# A two-helix minibinder against an actinomycete DUF1990 protein

Target, a DUF1990 domain-containing protein from Actinomycetes: MSPDLAALTAVPFTYPEVGATRDGDLPAGVHVVRRRAVVGQGDDAFDRAVAAVFDWAPQRHAGLRVRASGPASEEGAVVLMTAGFPPVGLRIPCRVVWSLTTGPRRGYAYGTLPGHPESGEESFLVSRDGADVVFEMVAFSRLATRAARLGGPVSRVLQSIALTRYTGAVRRAARG

Starting binder, 66 residues: MSKKEKEKKKKELEEDLAALNKGIEVLKAFLASSMVKNGEEERLVESAIKTLKEKAEKVREKLAKL

Here is the predicted structure of the unmutated complex.
């Protein structure tokens, strides 16, 4: 593990509501985004979607460079994502808060670490609804600085694009 | 407003304008890159740029009144 990834294992999360996405008791007064899509059908599609989600495929498909200590199935795994298009190389450090690795609902959530432009948590879940394989994302966040608040439209539009691309990645993986 | 208060306000507004212009620069770079996948993404980014430009114009108006 590189020194900069190792450093992320010990730093505190940047928000107090760690794990709130697990039970759906999200804090008041924050920005909340929810996305749900059918991405495939049947057990093979479910297994492929779950594998892609734990292997960071959605984030790579969205165009992020991903450096992680391990798969997202490992609670406490650290991930440093980089959004690199000129003139910006934005660092996006997170750590896995919880993961569900067995049963009909599988996935994880990660929370923001110091250096992230936002403060909050995002979950990625694959579940069954009858024959359907459903991919759900829930995120809550706050903008961390005055400069970030002024640039809120930047963060919101890039987040919207990323969430749509994540869904496409999981759908592609589910098809095989 | 005192001279010291005006100078502090001016610096804050100049910093606000710099942050807004940086946001516009980032989004324009995204549009110019090969990362944009479709017209929906393009429209979303262009709308955000418009919003930032409107905010920047309001900051310029405040600066002009100091």
């Amino acid at each position: 593990m590189s020194p900069d990834l190792a450093a992320l294992t010990a730093v505190p999360f940047t928000y107090p509501e760690v794990g709130a996405t697990r039970d759906g008791d999200l804090p008041a007064g924050v920005h909340v985004v929810r996305r749900r899509a059918v991405v495939g059908q049947g057990d093979d599609a479910f297994d492929r979607a779950v594998a892609a989600v734990f292997d960071w495929a959605p984030q790579r498909h969205a165009g992020l460079r991903v450096r992680a200590s391990g798969p997202a199935s490992e609670e406490g795994a650290v991930v440093l994502m980089t959004a690199g298009f000129p003139p910006v190389g934005l660092r996006i450090p997170c750590r896995v808060v919880w993961s569900l690795t067995t049963g009909p609902r599988r996935g994880y959530a990660y929370g923001t670490l110091p250096g992230h432009p936002e403060s909050g948590e995002e979950s990625f879940l694959v579940s069954r609804d009858g024959a359907d394989v459903v991919f759900e994302m829930v995120a809550f966040s706050r903008l961390a600085t005055r400069a970030a608040r002024l640039g809120g439209p930047v963060s919101r539009v890039l987040q919207s694009i990323a969430l749509t691309r994540y869904t496409g990645a999981v759908r592609r993986a589910a098809r095989g | 407003m005192s001279k010291k208060e005006k100078e502090k306000k001016k610096k804050e507004l100049e910093e606000d304008l710099a942050a807004l212009n940086k946001g516009i620069e980032v989004l324009k770079a995204f549009l110019a890159s090969s990362m944009v996948k479709n017209g929906e993404e393009e429209r979303l980014v262009e709308s955000a740029i418009k919003t930032l430009k409107e905010k920047a114009e309001k900051v310029r108006e405040k600066l002009a009144k100091l």

The site centred on a largely hydrophobic helical stretch of the target, including Leu150, Pro153, Val154, Val157, Leu158 and Ile161, flanked by Arg146 and Arg165. Target residues 61–63 and Phe85 lay alongside. The binder met this surface with two helices and their connecting loop. All structures and binding outcomes here were computed, not measured.

Each step modified the running best and was compared with it. Mutations are in the binder; their contact partners belong to the target.

## Leu20Phe + Leu44Ala + Ala48Leu

Leu20, in helix 1, rested on target Leu150. In helix 2, Leu44 grazed Val157, Ser160 and Ile161, while Ala48 lay against Val157. The mutations were predicted to be strongly deleterious, and the starting design was retained. No reliable binding arrangement emerged, so crowding by the larger side chains remained a conjecture.

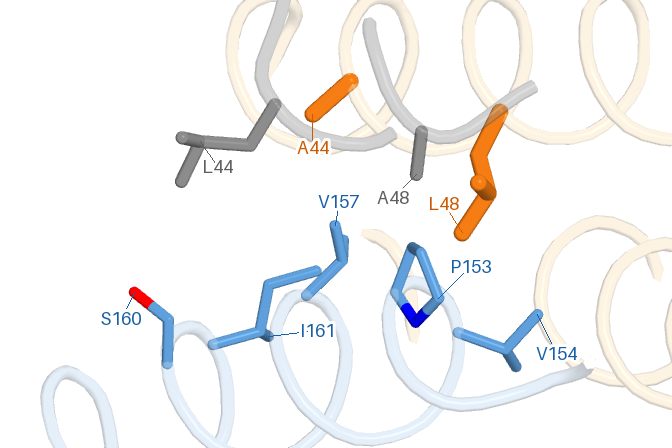
Ala48Leu and Leu44Ala near target Pro153, Val154, Val157, Ser160 and Ile161, with old side chains gray, new ones orange and target residues blue. The close-ups each come from a single predicted structure, whose polar contacts are dashed; the text counts only contacts that most of the models share.

## Asp16Tyr + Val36Trp

Asp16, in helix 1, formed a salt bridge with target Arg146 and touched Leu150; loop residue Val36 only brushed Arg165. The modelled interface deteriorated sharply. Trp36 reached His61, Ala62 and Gly63, but Tyr16 merely skimmed Leu150, and binder Leu20, Val26 and Leu27 lost hydrophobic contacts. Although binder Glu15 took up Arg146, the gains apparently did not offset the losses.

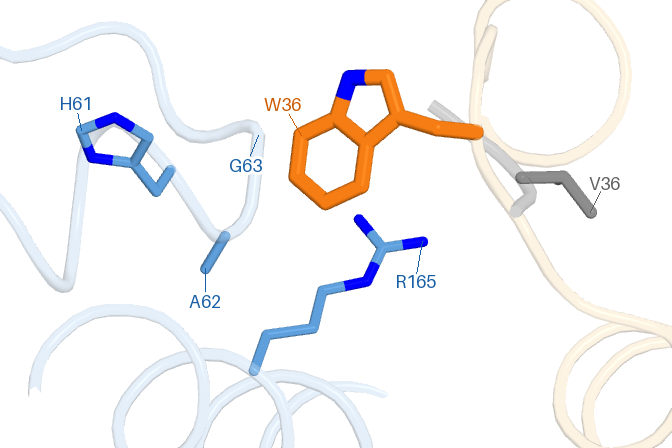
Val36Trp near target His61, Ala62, Gly63 and Arg165, with the old binder superimposed on the new pose.

## Asp16Trp + Phe30Asp + Ala48Leu

These mutations replaced the Asp16 bridge to target Arg146, the Ala48 contact with Val157, and Phe30, which lay in helix 1 against Phe85, Leu158 and Ile161. A large deterioration was predicted. The binder could not be placed with confidence. Putting a carboxylate among hydrophobic residues was plausibly costly, though any of the three could have contributed.

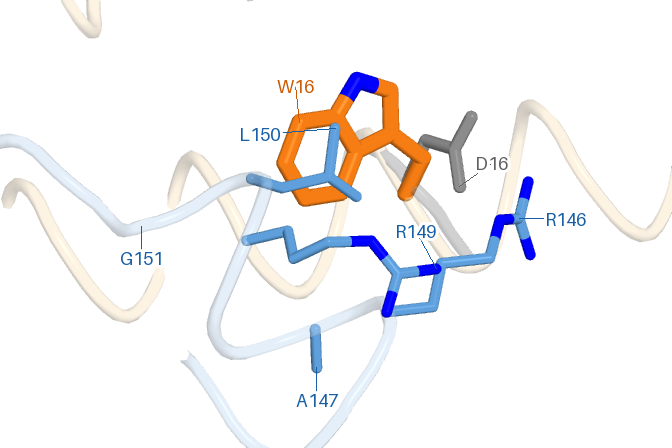
Asp16Trp near target Arg146, Arg149 and Leu150, with the variant superimposed on the earlier pose.

## Lys37Arg + Leu44Lys

Loop residue Lys37 lay against target Arg165, and Leu44 made only glancing contact around Ser160. The pair was predicted to be beneficial and became the running best. Arg37 hydrogen-bonded to the His61 backbone while staying against Arg165, and Lys44 hydrogen-bonded to Ser160. These bonds probably outweighed the repulsion between the arginines, but their separate contributions were unknown.

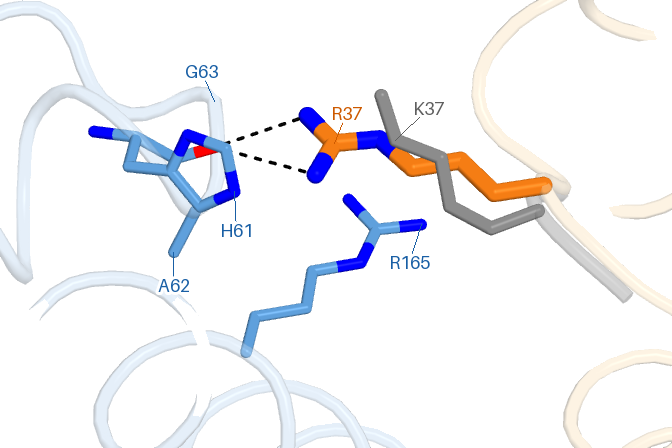
Lys37Arg near target His61, Ala62, Gly63 and Arg165.

## Leu27Tyr + Arg37His + Ala48Val

Leu27, in helix 1, covered target Val154 and Val157; Arg37 bonded to His61; Ala48 now touched Pro153 and Val157. The modelled interface deteriorated markedly. The binder shifted, placing Tyr27 on Leu158 and Val48 on Val154 and Val157. His37 stayed by Arg165, but the His61 and Ser160 hydrogen bonds were gone. Extra bulk may have displaced the helices.

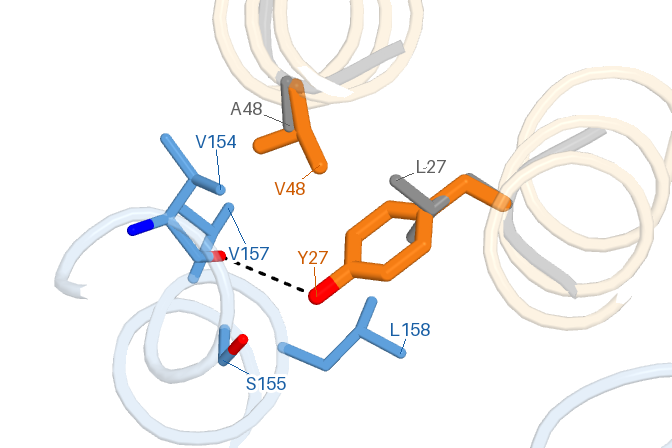
Leu27Tyr and Ala48Val near target Val154, Val157 and Leu158, with the old binder superimposed on the new pose.

## Ala19Thr + Val26Phe + Thr51Glu

In helix 1, Ala19 scarcely reached target Leu150 and Val26 touched Phe85; in helix 2, Thr51 rested on Pro153. The modelled interface improved, and this design, now carrying five mutations, became the running best. Thr19 contacted Ala147 and Leu150, and Phe26 covered Val154 and Leu158. Glu51 remained on Pro153, joined by binder Lys55. Fuller coverage of the hydrophobic surface was the likely benefit, with no single mutation isolated.

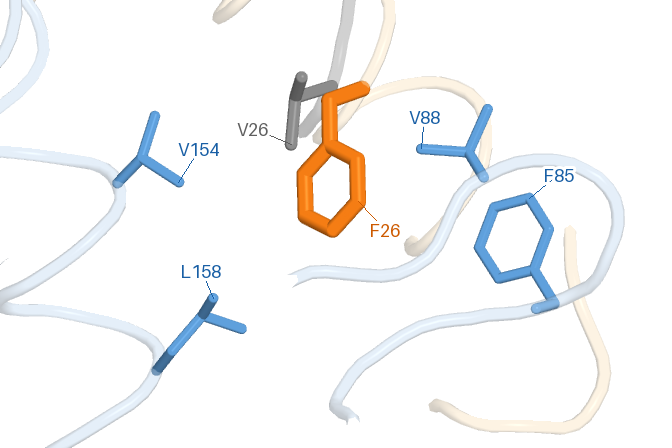
Val26Phe near target Phe85, Val88, Val154 and Leu158.

## Phe26Leu + Arg37Glu + Ala48Tyr

Phe26 covered target Val154 and Leu158, Arg37 bonded to His61, and Ala48 sat against Pro153 and Val157. Together the mutations were predicted to be highly deleterious. Glu37 gained a salt bridge to Arg165 and Tyr48 a hydrogen bond to the Gly152 backbone. However, Leu26 retained only Val154, and binder Leu52 and Lys55 left Pro153, suggesting that tyrosine levered helix 2 away.

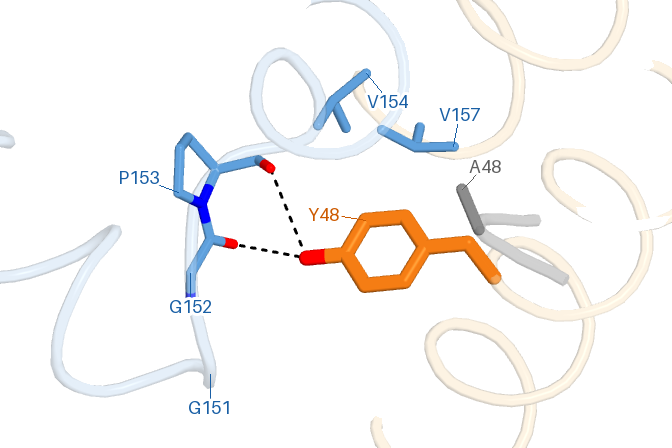
Ala48Tyr near target Gly152, Pro153, Val154 and Val157.

## Leu20Val + Arg37Leu + Ala48Met

Leu20 touched target Leu150, Arg37 spanned His61 and Arg165, and Ala48 faced Pro153 and Val157. The result was a much poorer modelled interface. Val20 appeared too short to maintain contact, and the Leu37 side chain could donate no hydrogen bond. Met48 kept both partners, but binder Leu27 lost Val157 and Glu51 lost Pro153, consistent with crowding.

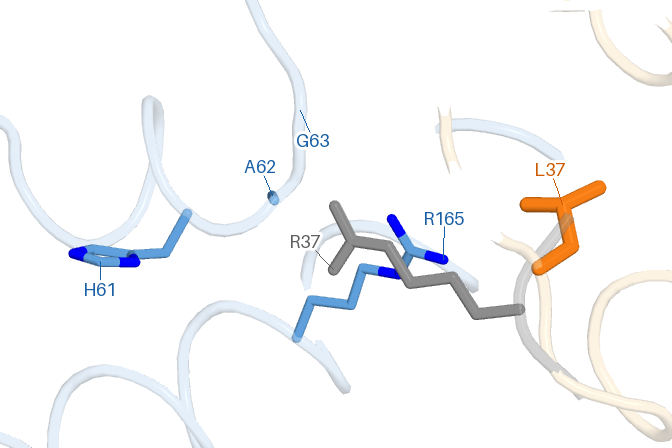
Arg37Leu near target His61, Ala62, Gly63 and Arg165.

## Leu27Lys + Glu41Asp + Glu51Ile

Leu27 lay on target Val154 and Val157, and Glu51 on Pro153. Glu41, in helix 2, touched Ile161 and formed a salt bridge with Arg165. The prediction was strongly deleterious. Asp41 preserved both interactions, but the binder moved: Lys27 went to Leu158, Ile51 to Val154, and Lys44 lost Ser160. A charged side chain probably suited the valine patch poorly.

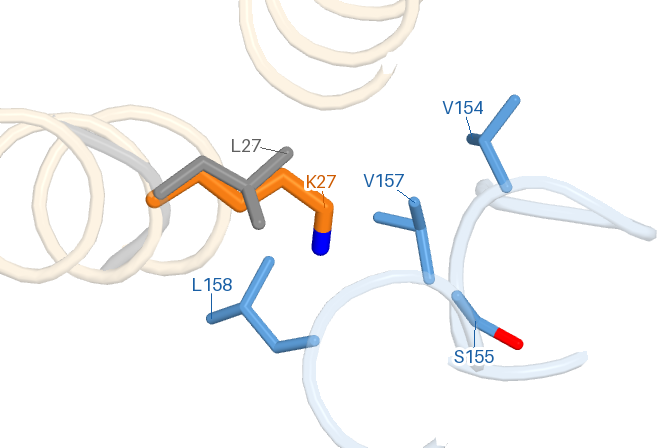
Leu27Lys near target Val154, Val157 and Leu158, with the old binder superimposed on the new pose.

## Phe30Leu + Lys44Ala + Leu52Gly

Phe30 contacted target Leu158, Lys44 bonded to Ser160, and Leu52, in helix 2, lay against Pro153. The modelled interface deteriorated. Leu30 touched Phe85 instead, Ala44 only grazed Val157, and Gly52 made no lasting contact. Trimming these side chains removed packing and a hydrogen bond, and glycine may also have loosened the helix.

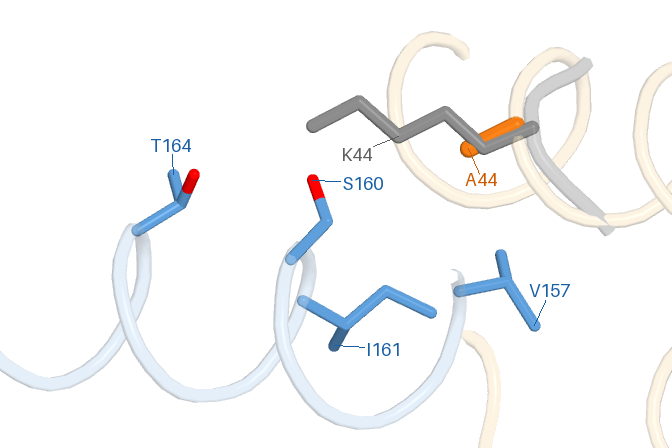
Lys44Ala near target Val157, Ser160, Ile161 and Thr164.

## Glu12Lys + Phe26Leu + Arg37Glu

Glu12, in helix 1, formed a salt bridge with target Arg146; Phe26 covered Val154 and Leu158; Arg37 bonded to His61. This combination was predicted to be deleterious. Lys12 brought like charges together, Leu26 hardly reached its partners, and Glu37 again exchanged the His61 bond for an Arg165 bridge. The loss was smaller than when Ala48Tyr accompanied the latter two mutations, hinting that bulk at 48 was costlier than this charge reversal.

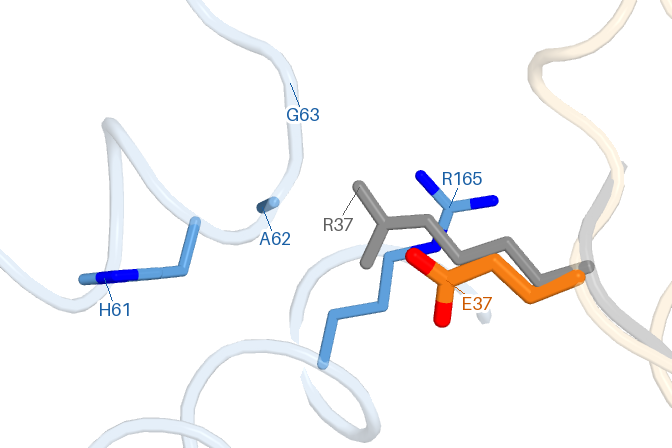
Arg37Glu near target His61, Ala62, Gly63 and Arg165.

## Leu27Phe + Arg37Val

Leu27 rested on target Val154 and Val157, while Arg37 engaged His61 and Arg165. The modelled interface deteriorated substantially. Phe27 traded Val157 for Leu158, Val37 only brushed Arg165, and binder Ala48 lost both its partners. Like tyrosine and lysine, phenylalanine failed to hold Val157, suggesting that leucine's shape mattered as well as its hydrophobicity.

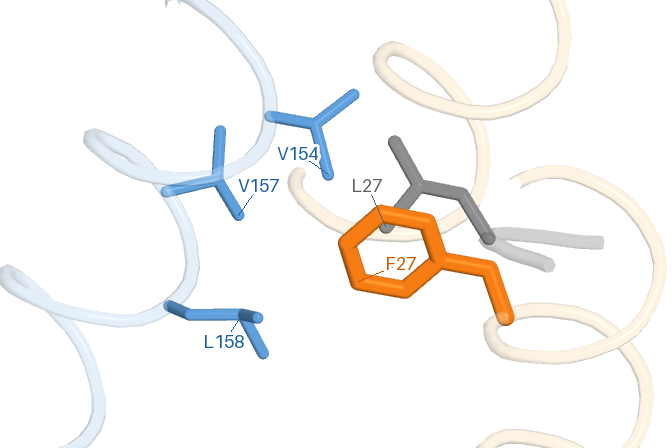
Leu27Phe near target Val154, Val157 and Leu158.

## Glu41His + Glu51Ile + Leu52Trp

Glu41 paired with target Arg165 and touched Ile161, while Glu51 and Leu52 both contacted Pro153. These mutations were predicted to be severely deleterious. No dependable complex was obtained, leaving the cause unresolved; removal of the bridging carboxylate and the bulk of tryptophan were both candidates.

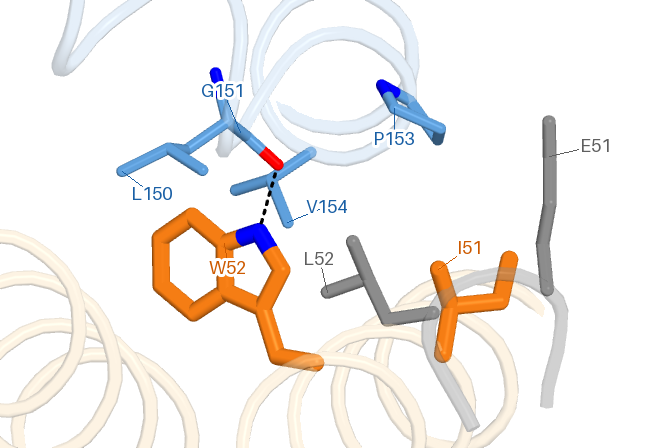
Leu52Trp and Glu51Ile near target Leu150, Gly151, Pro153 and Val154.

## Glu12His + Glu41Asp

Glu12 and Glu41 formed salt bridges at opposite ends of the site, with target Arg146 and Arg165 respectively. A poorer modelled interface followed. His12 made no persistent contact, whereas Asp41 kept Arg165 and Ile161. Binder Leu27 lost Val157 and Lys55 lost Pro153. The missing Arg146 bridge may have been responsible, or the shorter aspartate may have strained the fit.

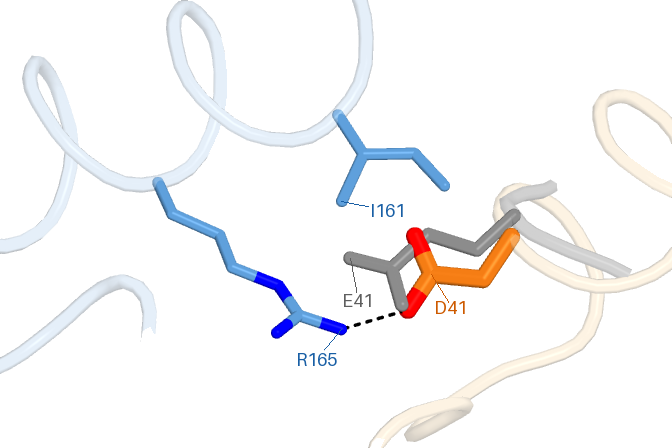
Glu41Asp near target Ile161 and Arg165.

## Lys50Arg + Ala56Val

Lys50 and Ala56, both in helix 2, had no sustained contact with the target. Their replacement was predicted to be essentially neutral, and the running best was kept. Arg50 and Val56 likewise stayed clear of the interface, which probably explained the tolerance.

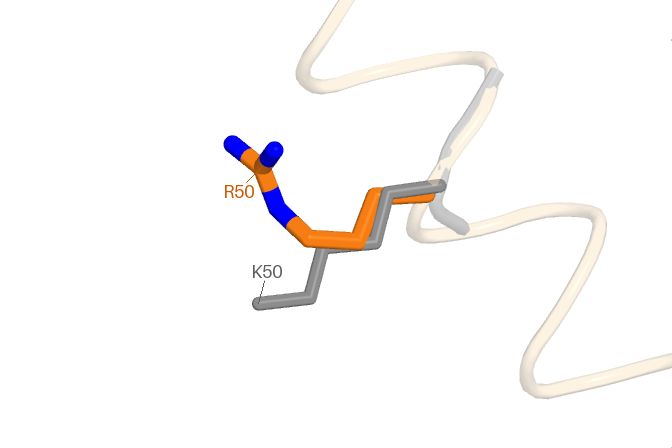
Lys50Arg, with no target residue near enough to draw.

## Ala48Tyr + Glu51Phe

Ala48 lay against target Pro153 and Val157, and Glu51 against Pro153. With both made aromatic, the modelled interface deteriorated greatly. Tyr48 hydrogen-bonded to the Gly152 and Pro153 backbone, while Phe51 merely skimmed Leu150 and Gly151. Helix 1 gained salt bridges to Arg146 and Arg149, but binder Leu52 and Lys55 again left Pro153. Close seating of helix 2 seemed to matter more than added polar contacts.

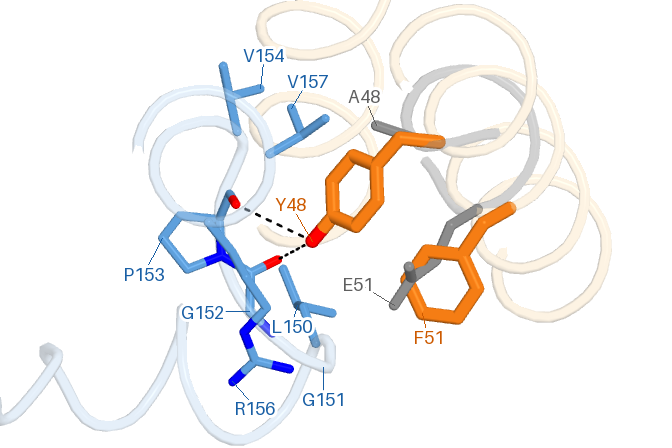
Ala48Tyr and Glu51Phe near target Leu150, Gly151, Gly152, Pro153 and Val157.

## Arg37Lys + Glu41Phe

Arg37 bonded to target His61, and both it and Glu41 engaged Arg165. The pair was predicted to be strongly deleterious. Lys37 made no stable contact, and Phe41 lay on Ile161 and Thr164 without a salt bridge. Because Lys37 had touched Arg165 in the starting design, Glu41 may have helped accommodate the neighbouring positive charges.

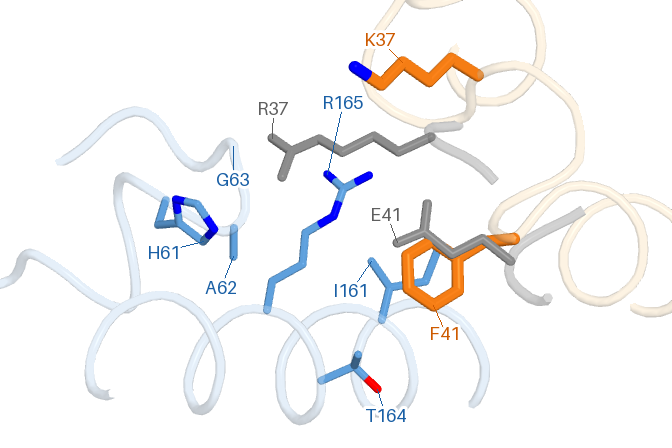
Glu41Phe and Arg37Lys near target His61, Ile161, Thr164 and Arg165.

## The resulting design

The best design carried Ala19Thr + Val26Phe + Lys37Arg + Leu44Lys + Thr51Glu. Its interface was confidently modelled, and its predicted binding was far better than that of the starting binder.

Final sequence: MSKKEKEKKKKELEEDLATLNKGIEFLKAFLASSMVRNGEEERKVESAIKELKEKAEKVREKLAKL

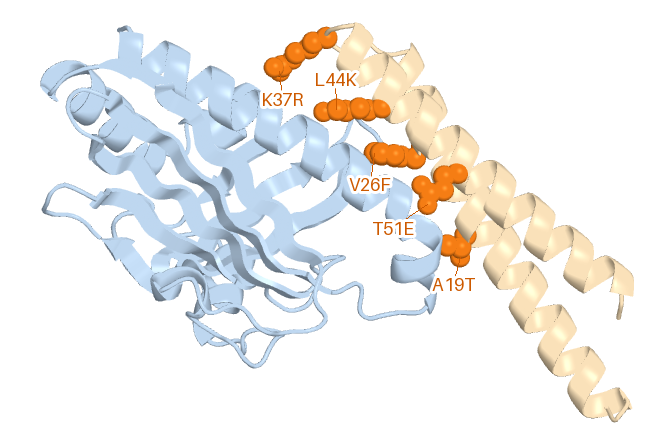
The final complex, with the target pale blue, the binder pale orange and the changed side chains as orange spheres.

## What the target wants from a binder

Because mutations came in groups, preferences at single positions are inferences. The predictions favored close hydrophobic coverage of the target's helical face: binder Thr19 and Leu20 at Leu150, Phe26 and Phe30 at Leu158, and Leu27 across Val154 and Val157. On helix 2, they favored a small residue at 48, with Glu51, Leu52 and Lys55 gathered around target Pro153.

At the margins, they favored binder carboxylates at 12 and 16 for target Arg146 and at 41 for Arg165. Long hydrogen-bond donors suited 37 and 44, with arginine reaching the target's His61 backbone and lysine reaching Ser160.

The predictions argued against enlarging Ala48, placing aromatic or charged residues at 27, putting a charge at 30, removing the carboxylates, or replacing Arg37, even with an opposite charge. New contacts did not rescue designs that disturbed the central packing.